# Designing a minibinder for an anaerobic ribonucleoside-triphosphate reductase activating protein

The target is the anaerobic ribonucleoside-triphosphate reductase activating protein from Thermoprotei, or possibly one domain of it.

Target sequence: MSSLIYSSGWKSVSLIDVYNSVSFTLWFCGCNLKCPFCHNWRLAENDPGVCRWITIDEIVESLSTSLMFIDYLHVTGGEPLLQWASLFKLFQEAGNSLGVKRSLNTNMTLKEPFKRLLERVLVDHVATDLKLPYRELYGLPAETADKLWANYLENLKLLSDYDIPLELRIPVSRLLKPEALDESLNIVGKYLHRLSNLVVIIQPLIGPPVTTPRSVEWCVENCVAGDDDFLSMLNDVLIKHGFTKIVVRKGLA

Starting binder, 89 residues: SPEKPRKQAEFKRNVQRILAVHRKGLDAAPEVREALRILASIGYSSKEIIEHGRLLVELLQYLKETDPKVNKKDVDNSMRITREFIRAQ

Structure prediction before any mutation:
Amino acid sequence: MSSLIYSSGWKSVSLIDVYNSVSFTLWFCGCNLKCPFCHNWRLAENDPGVCRWITIDEIVESLSTSLMFIDYLHVTGGEPLLQWASLFKLFQEAGNSLGVKRSLNTNMTLKEPFKRLLERVLVDHVATDLKLPYRELYGLPAETADKLWANYLENLKLLSDYDIPLELRIPVSRLLKPEALDESLNIVGKYLHRLSNLVVIIQPLIGPPVTTPRSVEWCVENCVAGDDDFLSMLNDVLIKHGFTKIVVRKGLA
Amino acid sequence: SPEKPRKQAEFKRNVQRILAVHRKGLDAAPEVREALRILASIGYSSKEIIEHGRLLVELLQYLKETDPKVNKKDVDNSMRITREFIRAQ
Repeated sequence: MSSLIYSSGWKSVSLIDVYNSVSFTLWFCGCNLKCPFCHNWRLAENDPGVCRWITIDEIVESLSTSLMFIDYLHVTGGEPLLQWASLFKLFQEAGNSLGVKRSLNTNMTLKEPFKRLLERVLVDHVATDLKLPYRELYGLPAETADKLWANYLENLKLLSDYDIPLELRIPVSRLLKPEALDESLNIVGKYLHRLSNLVVIIQPLIGPPVTTPRSVEWCVENCVAGDDDFLSMLNDVLIKHGFTKIVVRKGLA
Repeated sequence: SPEKPRKQAEFKRNVQRILAVHRKGLDAAPEVREALRILASIGYSSKEIIEHGRLLVELLQYLKETDPKVNKKDVDNSMRITREFIRAQ
């Protein structure tokens, strides 16, 4: 019997969801974060106007048609690990039946499901955001944000024990200071350097009217495109820490 | 049949070639025509050929919207060629 996934749907071919790749992109509903810049906030909040129950068989059937175009089944959303049991069944079925590579975009703040995902070898590519300052960007009370940040750091350490390609995205808001990036890389750089396939994407946040974020007022103030000098300073911090595959991704493309 | 998976793989490589040519700001009409010739040779039904042709149009539309390096008129022409192929099925 096919399991159900609470989802806002999929895009059969996408060029913007996995770096330098074509993906079948599936959005899971539900999230444990309240990021003010999130433009998927309706699905993250399980809005029944955009979310519905979808069978794995329905997804696999559509995925089959896309196979000649795509490099990945890419699962994102919200936070897909909130539905980890159904996610694992989907990834197992996609890998076993179709041989497609499986990519997960996750906030990495859930410890047990992420550990199980890696131990069962169910994922071929991971994308995650390094959200700085996390206390502002998580959109949660500071004590909760601190706990989730600790989980993120532990999960990044755990991921470093697996040879899985990582796409690390750094959302750039007005609140991001180069010193904060430098300090975070002093903590996580040793984990990131264990990965044989890492791309770091500097991603300036885009506000209204181009996007419809969870908090319009926050994003009007803080979702500003960094100027070239500022983005170059962030790039220089990454180079200082020994990273070589660094991409600046302006706009939605 | 081992012929079908080989042709499917060949079609996929040609889709990647179309993207690469457009990303260099070049006209990919020859590459589109070759991909469609391969698609027609896989052994799919007309309905299946149309489905894959529509995905190629969708992919090209996405490329046009998201990649500043492409020549928009050249991508439009690639979509037109694909739509004409679909209509002929």

The site has two main parts. One runs from target K11, on a strand, through loop residues S12 to I16, with V22 nearby. The other runs from helical T65, S66 and L67 into loop residues M68 to D71.

Every structure here, and every gain, loss or tie in affinity, comes from computation rather than measurement. Each variant is one edit to the incumbent, the best design so far.

## L59Y

Binder L59, on helix 3, touches target V13, L15 and V22. With tyrosine here, predicted affinity is far lower than the incumbent's. No reliable bound arrangement emerges, perhaps because the ring cannot fit among these aliphatic side chains.

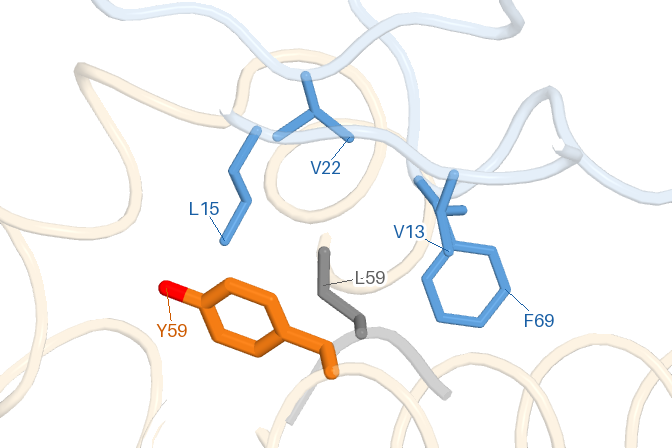
L59Y, overlaid on the earlier design's pose near target V13, L15, V22 and F69, with the old side chain gray, the new one orange and target residues blue. In every panel, a dashed line is a polar contact in that particular model; the discussion ignores those that don't recur across predictions.

## Q8L

Binder Q8, on helix 1, rests against target M68. The model classes Q8L as strongly affinity-lowering. Leucine still touches M68, but binder I42 no longer does. Adding a greasy side chain may disturb the fit around the methionine.

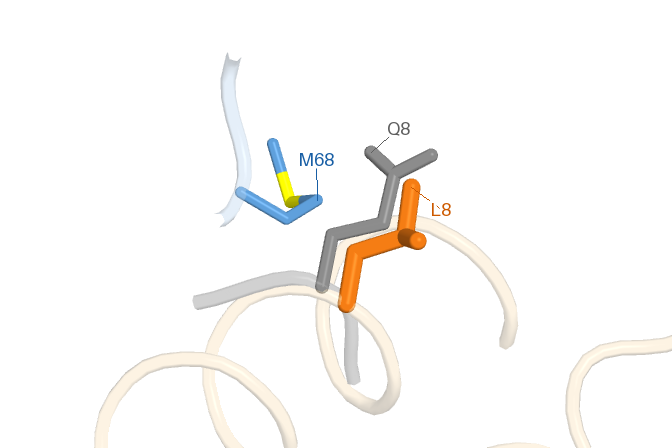
Q8L beside target M68.

## L56R

Binder L56, on helix 3, lies against target F69. By prediction, L56R may well bind far less tightly than the incumbent. Arginine only grazes F69, and its charged group is probably a poor substitute for leucine's nonpolar surface.

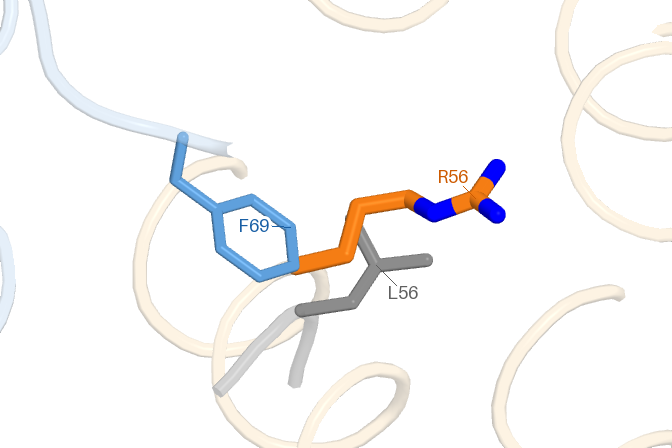
L56R beside target F69.

## L63W

Binder L63, on helix 3, contacts target L15. Variant L63W behaves in the model as a severely compromised binder. Tryptophan keeps the L15 contact, but binder T66 loses target I16, suggesting that the large ring pushes this end of the helix away.

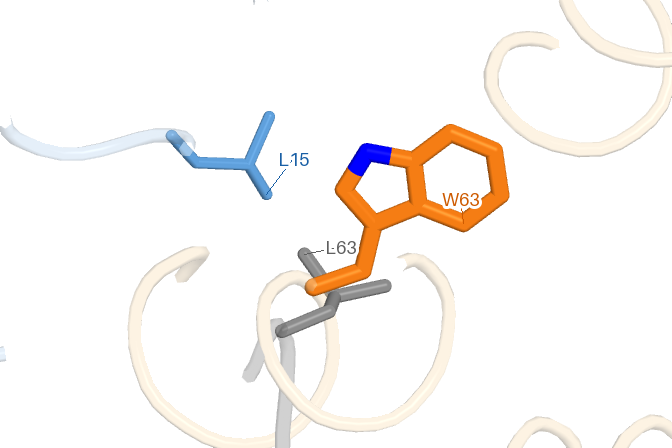
L63W beside target L15.

## K12L

Binder K12, on helix 1, touches target M68 and hydrogen-bonds to the backbone of I70. The prediction for K12L is a steep decline from the incumbent. The complex cannot be placed with confidence. Leucine's side chain cannot form that hydrogen bond, which may be the cause.

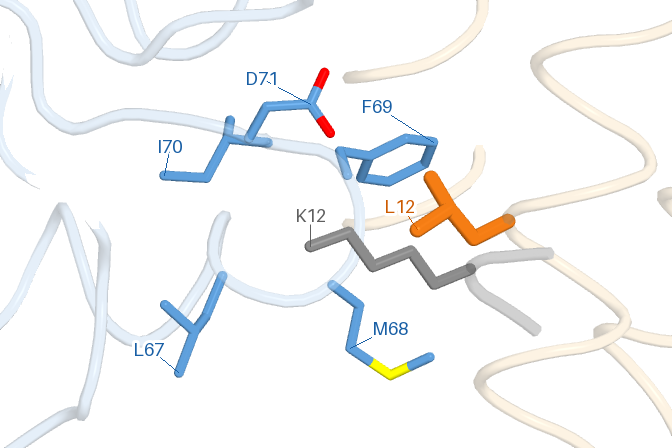
K12L beside target L67, M68, F69, I70 and D71.

## L59F

Phenylalanine replaces binder L59, the neighbor of target V13, L15 and V22. Computed affinity falls far below the incumbent's. As with tyrosine, no dependable pose is found, so the hydroxyl alone is unlikely to be the trouble. Ring size or shape is more plausible.

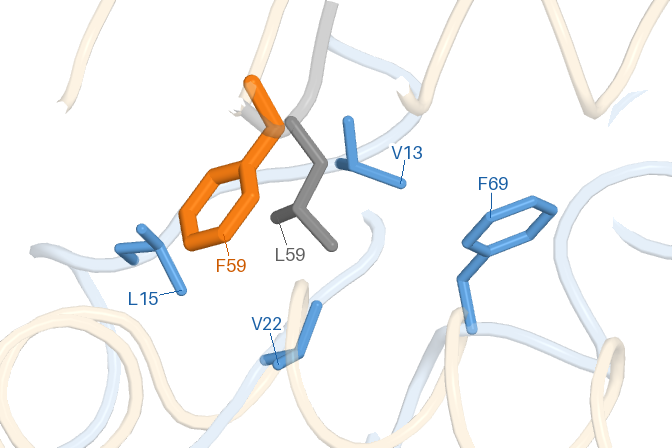
L59F, overlaid on the earlier design's pose near target V13, L15, V22 and F69.

## K12A

Alanine replaces binder K12, which reaches target M68 and the I70 backbone. This edit is predicted to be sharply affinity-lowering. Alanine still touches M68, but the I70 hydrogen bond disappears, as does the one from binder H52 to the target T65 backbone. Together with K12L, this suggests that lysine's long reach and polar tip help anchor the binder.

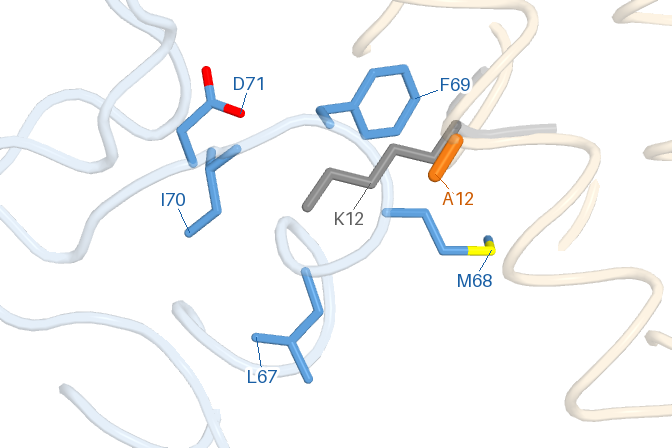
K12A beside target L67, M68, F69, I70 and D71.

## E51K

Binder E51, on helix 3, only brushes target T65. The model suggests that E51K may well bind more tightly than the incumbent. Lysine settles against T65, probably using its long hydrocarbon stem, though the charge reversal could also matter. E51K is carried forward.

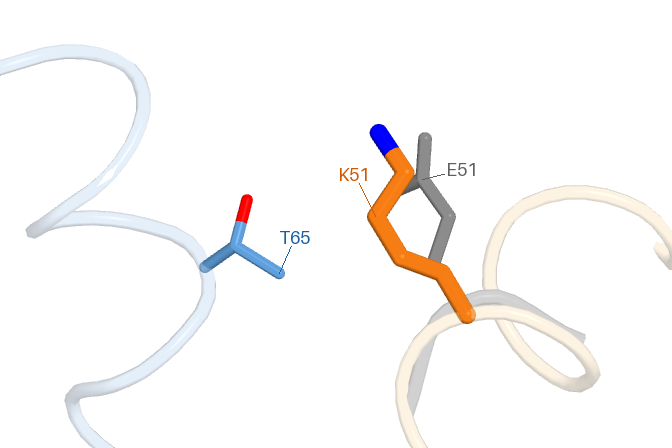
E51K beside target T65.

## L59V

Valine replaces binder L59, which spans target V13, L15 and V22. The variant is modelled as a much weaker binder than the new incumbent. Only the V13 contact survives. Valine is nonpolar but apparently too short, so this position seems to need a close match in size.

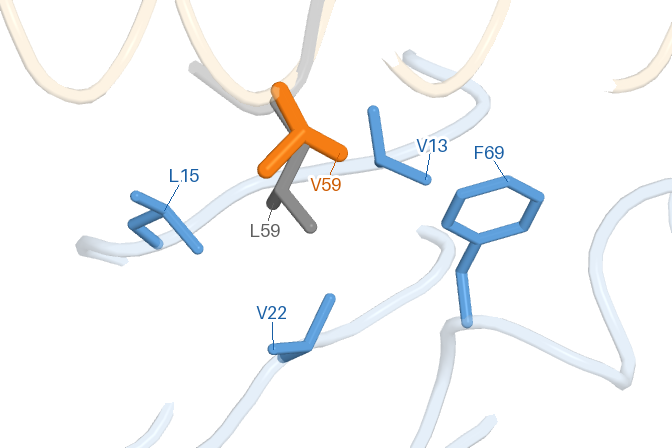
L59V beside target V13, L15, V22 and F69.

## F11L

Binder F11, on helix 1, contacts target M68 and F69. The computed result for F11L is a large decline. Leucine retains M68 but misses F69, while binder I42 loses M68 and binder K51 loses T65. The aromatic ring probably both engages F69 and helps seat the surrounding binder.

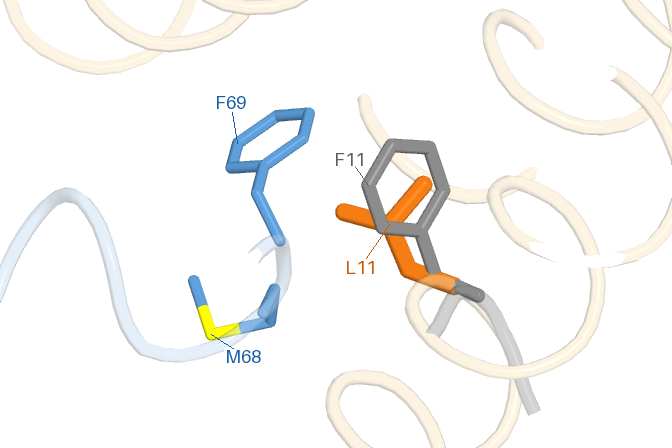
F11L beside target M68 and F69.

## R23K

Binder R23, on helix 1, is in marginal contact with target L15 and N20. Predicted affinity for R23K is similar to the incumbent's. Lysine just skims N20, and a salt bridge appears between binder E58 and target K11 without a clear net gain. A peripheral position plausibly tolerates this charge-preserving swap. The incumbent keeps R23.

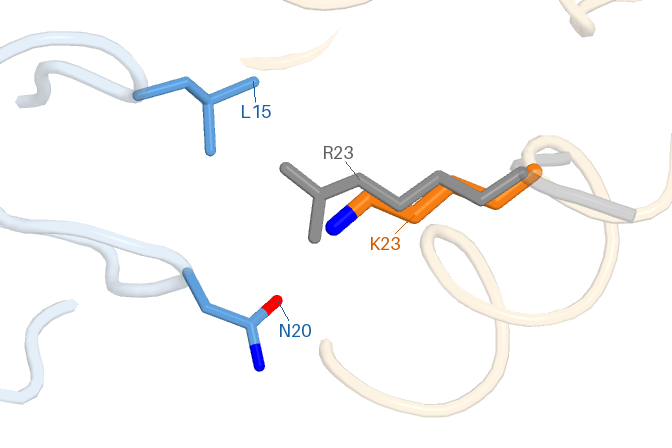
R23K beside target L15 and N20.

## Y62H

In the incumbent, binder Y62 on helix 3 lies along target V13, S14, L15 and I16. The model classes Y62H as affinity-enhancing. Histidine gives up V13, keeps the others, reaches K11 and hydrogen-bonds to the L15 backbone. Elsewhere, binder E58 forms its salt bridge with target K11, and binder L59 loses V22.

The smaller polar ring seems well suited to the loop's exposed backbone. The salt bridge is a less convincing explanation by itself, since it also appears with R23K. Y62H is carried forward alongside E51K.

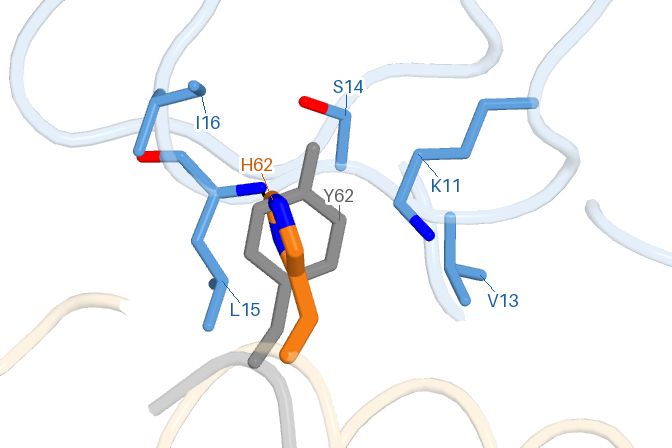
Y62H beside target K11, V13, S14, L15 and I16.

## E58Y

Binder E58, on helix 3, now pairs with target K11 and touches V13. On the prediction, E58Y may well bind less tightly than the incumbent. Tyrosine keeps V13 but cannot form the salt bridge, and binder H62 also loses K11. An acid here likely helps hold that lysine against the binder.

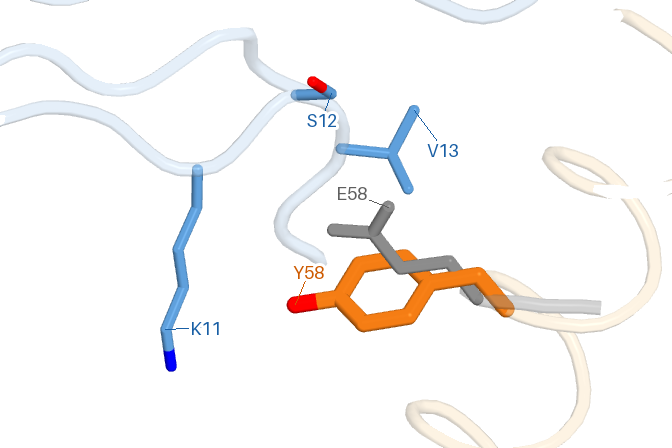
E58Y beside target K11, S12 and V13.

## Y44F

Binder Y44, in a loop, leans on target M68. Variant Y44F behaves in the model as roughly equivalent to the incumbent. Phenylalanine makes the same contact, so the hydroxyl appears dispensable. The incumbent keeps Y44.

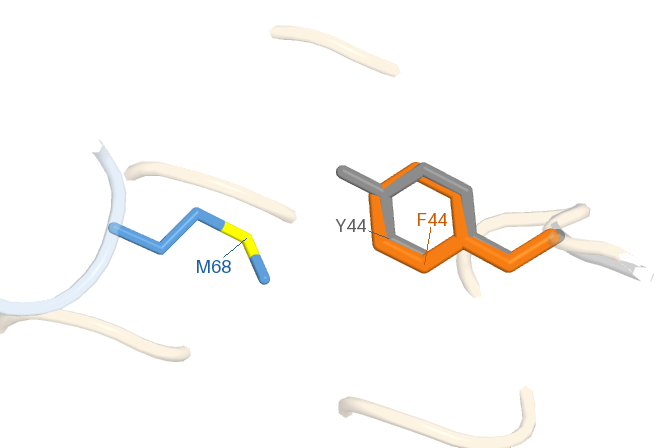
Y44F beside target M68.

## L59N

Asparagine replaces binder L59, which now touches target V13 and L15. The prediction is a steep drop from the incumbent. Asparagine reaches only V13. Although branched like leucine, it is polar and probably ill suited to this greasy patch. Across the substitutions here, both shape and hydrophobicity seem to matter.

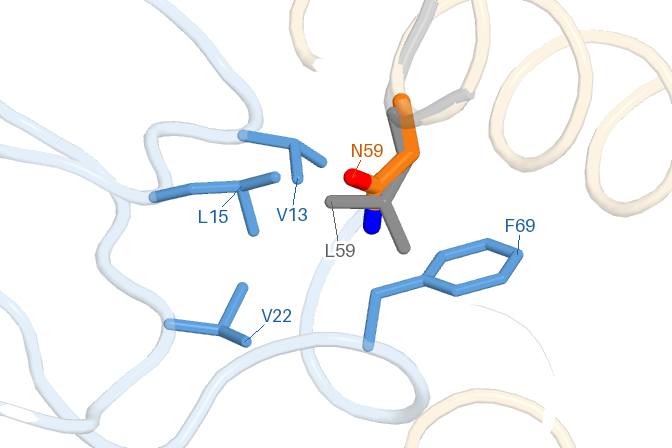
L59N beside target V13, L15, V22 and F69.

## The final design

The best design carries E51K and Y62H. It has a confidently modelled interface and is predicted to bind far better than the start.

Final sequence: SPEKPRKQAEFKRNVQRILAVHRKGLDAAPEVREALRILASIGYSSKEIIKHGRLLVELLQHLKETDPKVNKKDVDNSMRITREFIRAQ

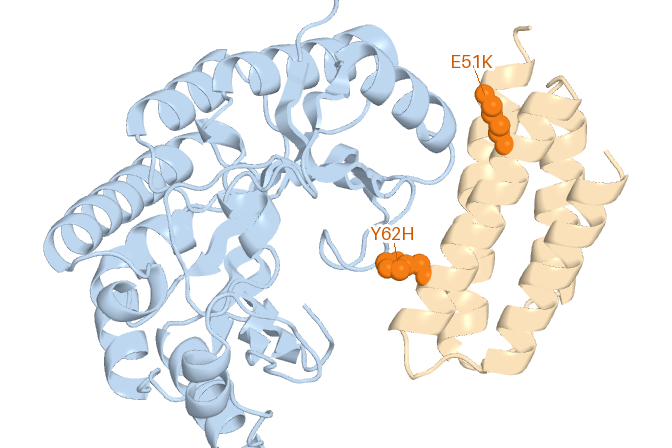
The final complex, with the target pale blue, the binder pale orange and side chains that differ from the start as orange spheres.

## What the target wants from a binder

Around target M68 and F69, the predictions favor an aromatic ring at binder position 11 and leucine at 56, with either tyrosine or phenylalanine at 44. Binder V15, I42, H52 and L55 also line this patch, but are untested. Polar residues matter too: glutamine is preferred to leucine at binder 8, lysine at 12 reaches the target I70 backbone, and lysine at 51 meets target T65.

Along target K11 to I16, the predictions favor leucine at binder 59 and 63, histidine at 62 to hydrogen-bond with the L15 backbone, and glutamate at 58 opposite target K11.

They disfavor aromatic, shorter or polar replacements at binder 59, tryptophan at 63, arginine at 56, leucine at 11, and nonpolar replacements at 12. Extra bulk or hydrophobicity brings no predicted gain in these variants, and the site appears to reward closely fitted nonpolar side chains flanked by well-placed polar ones.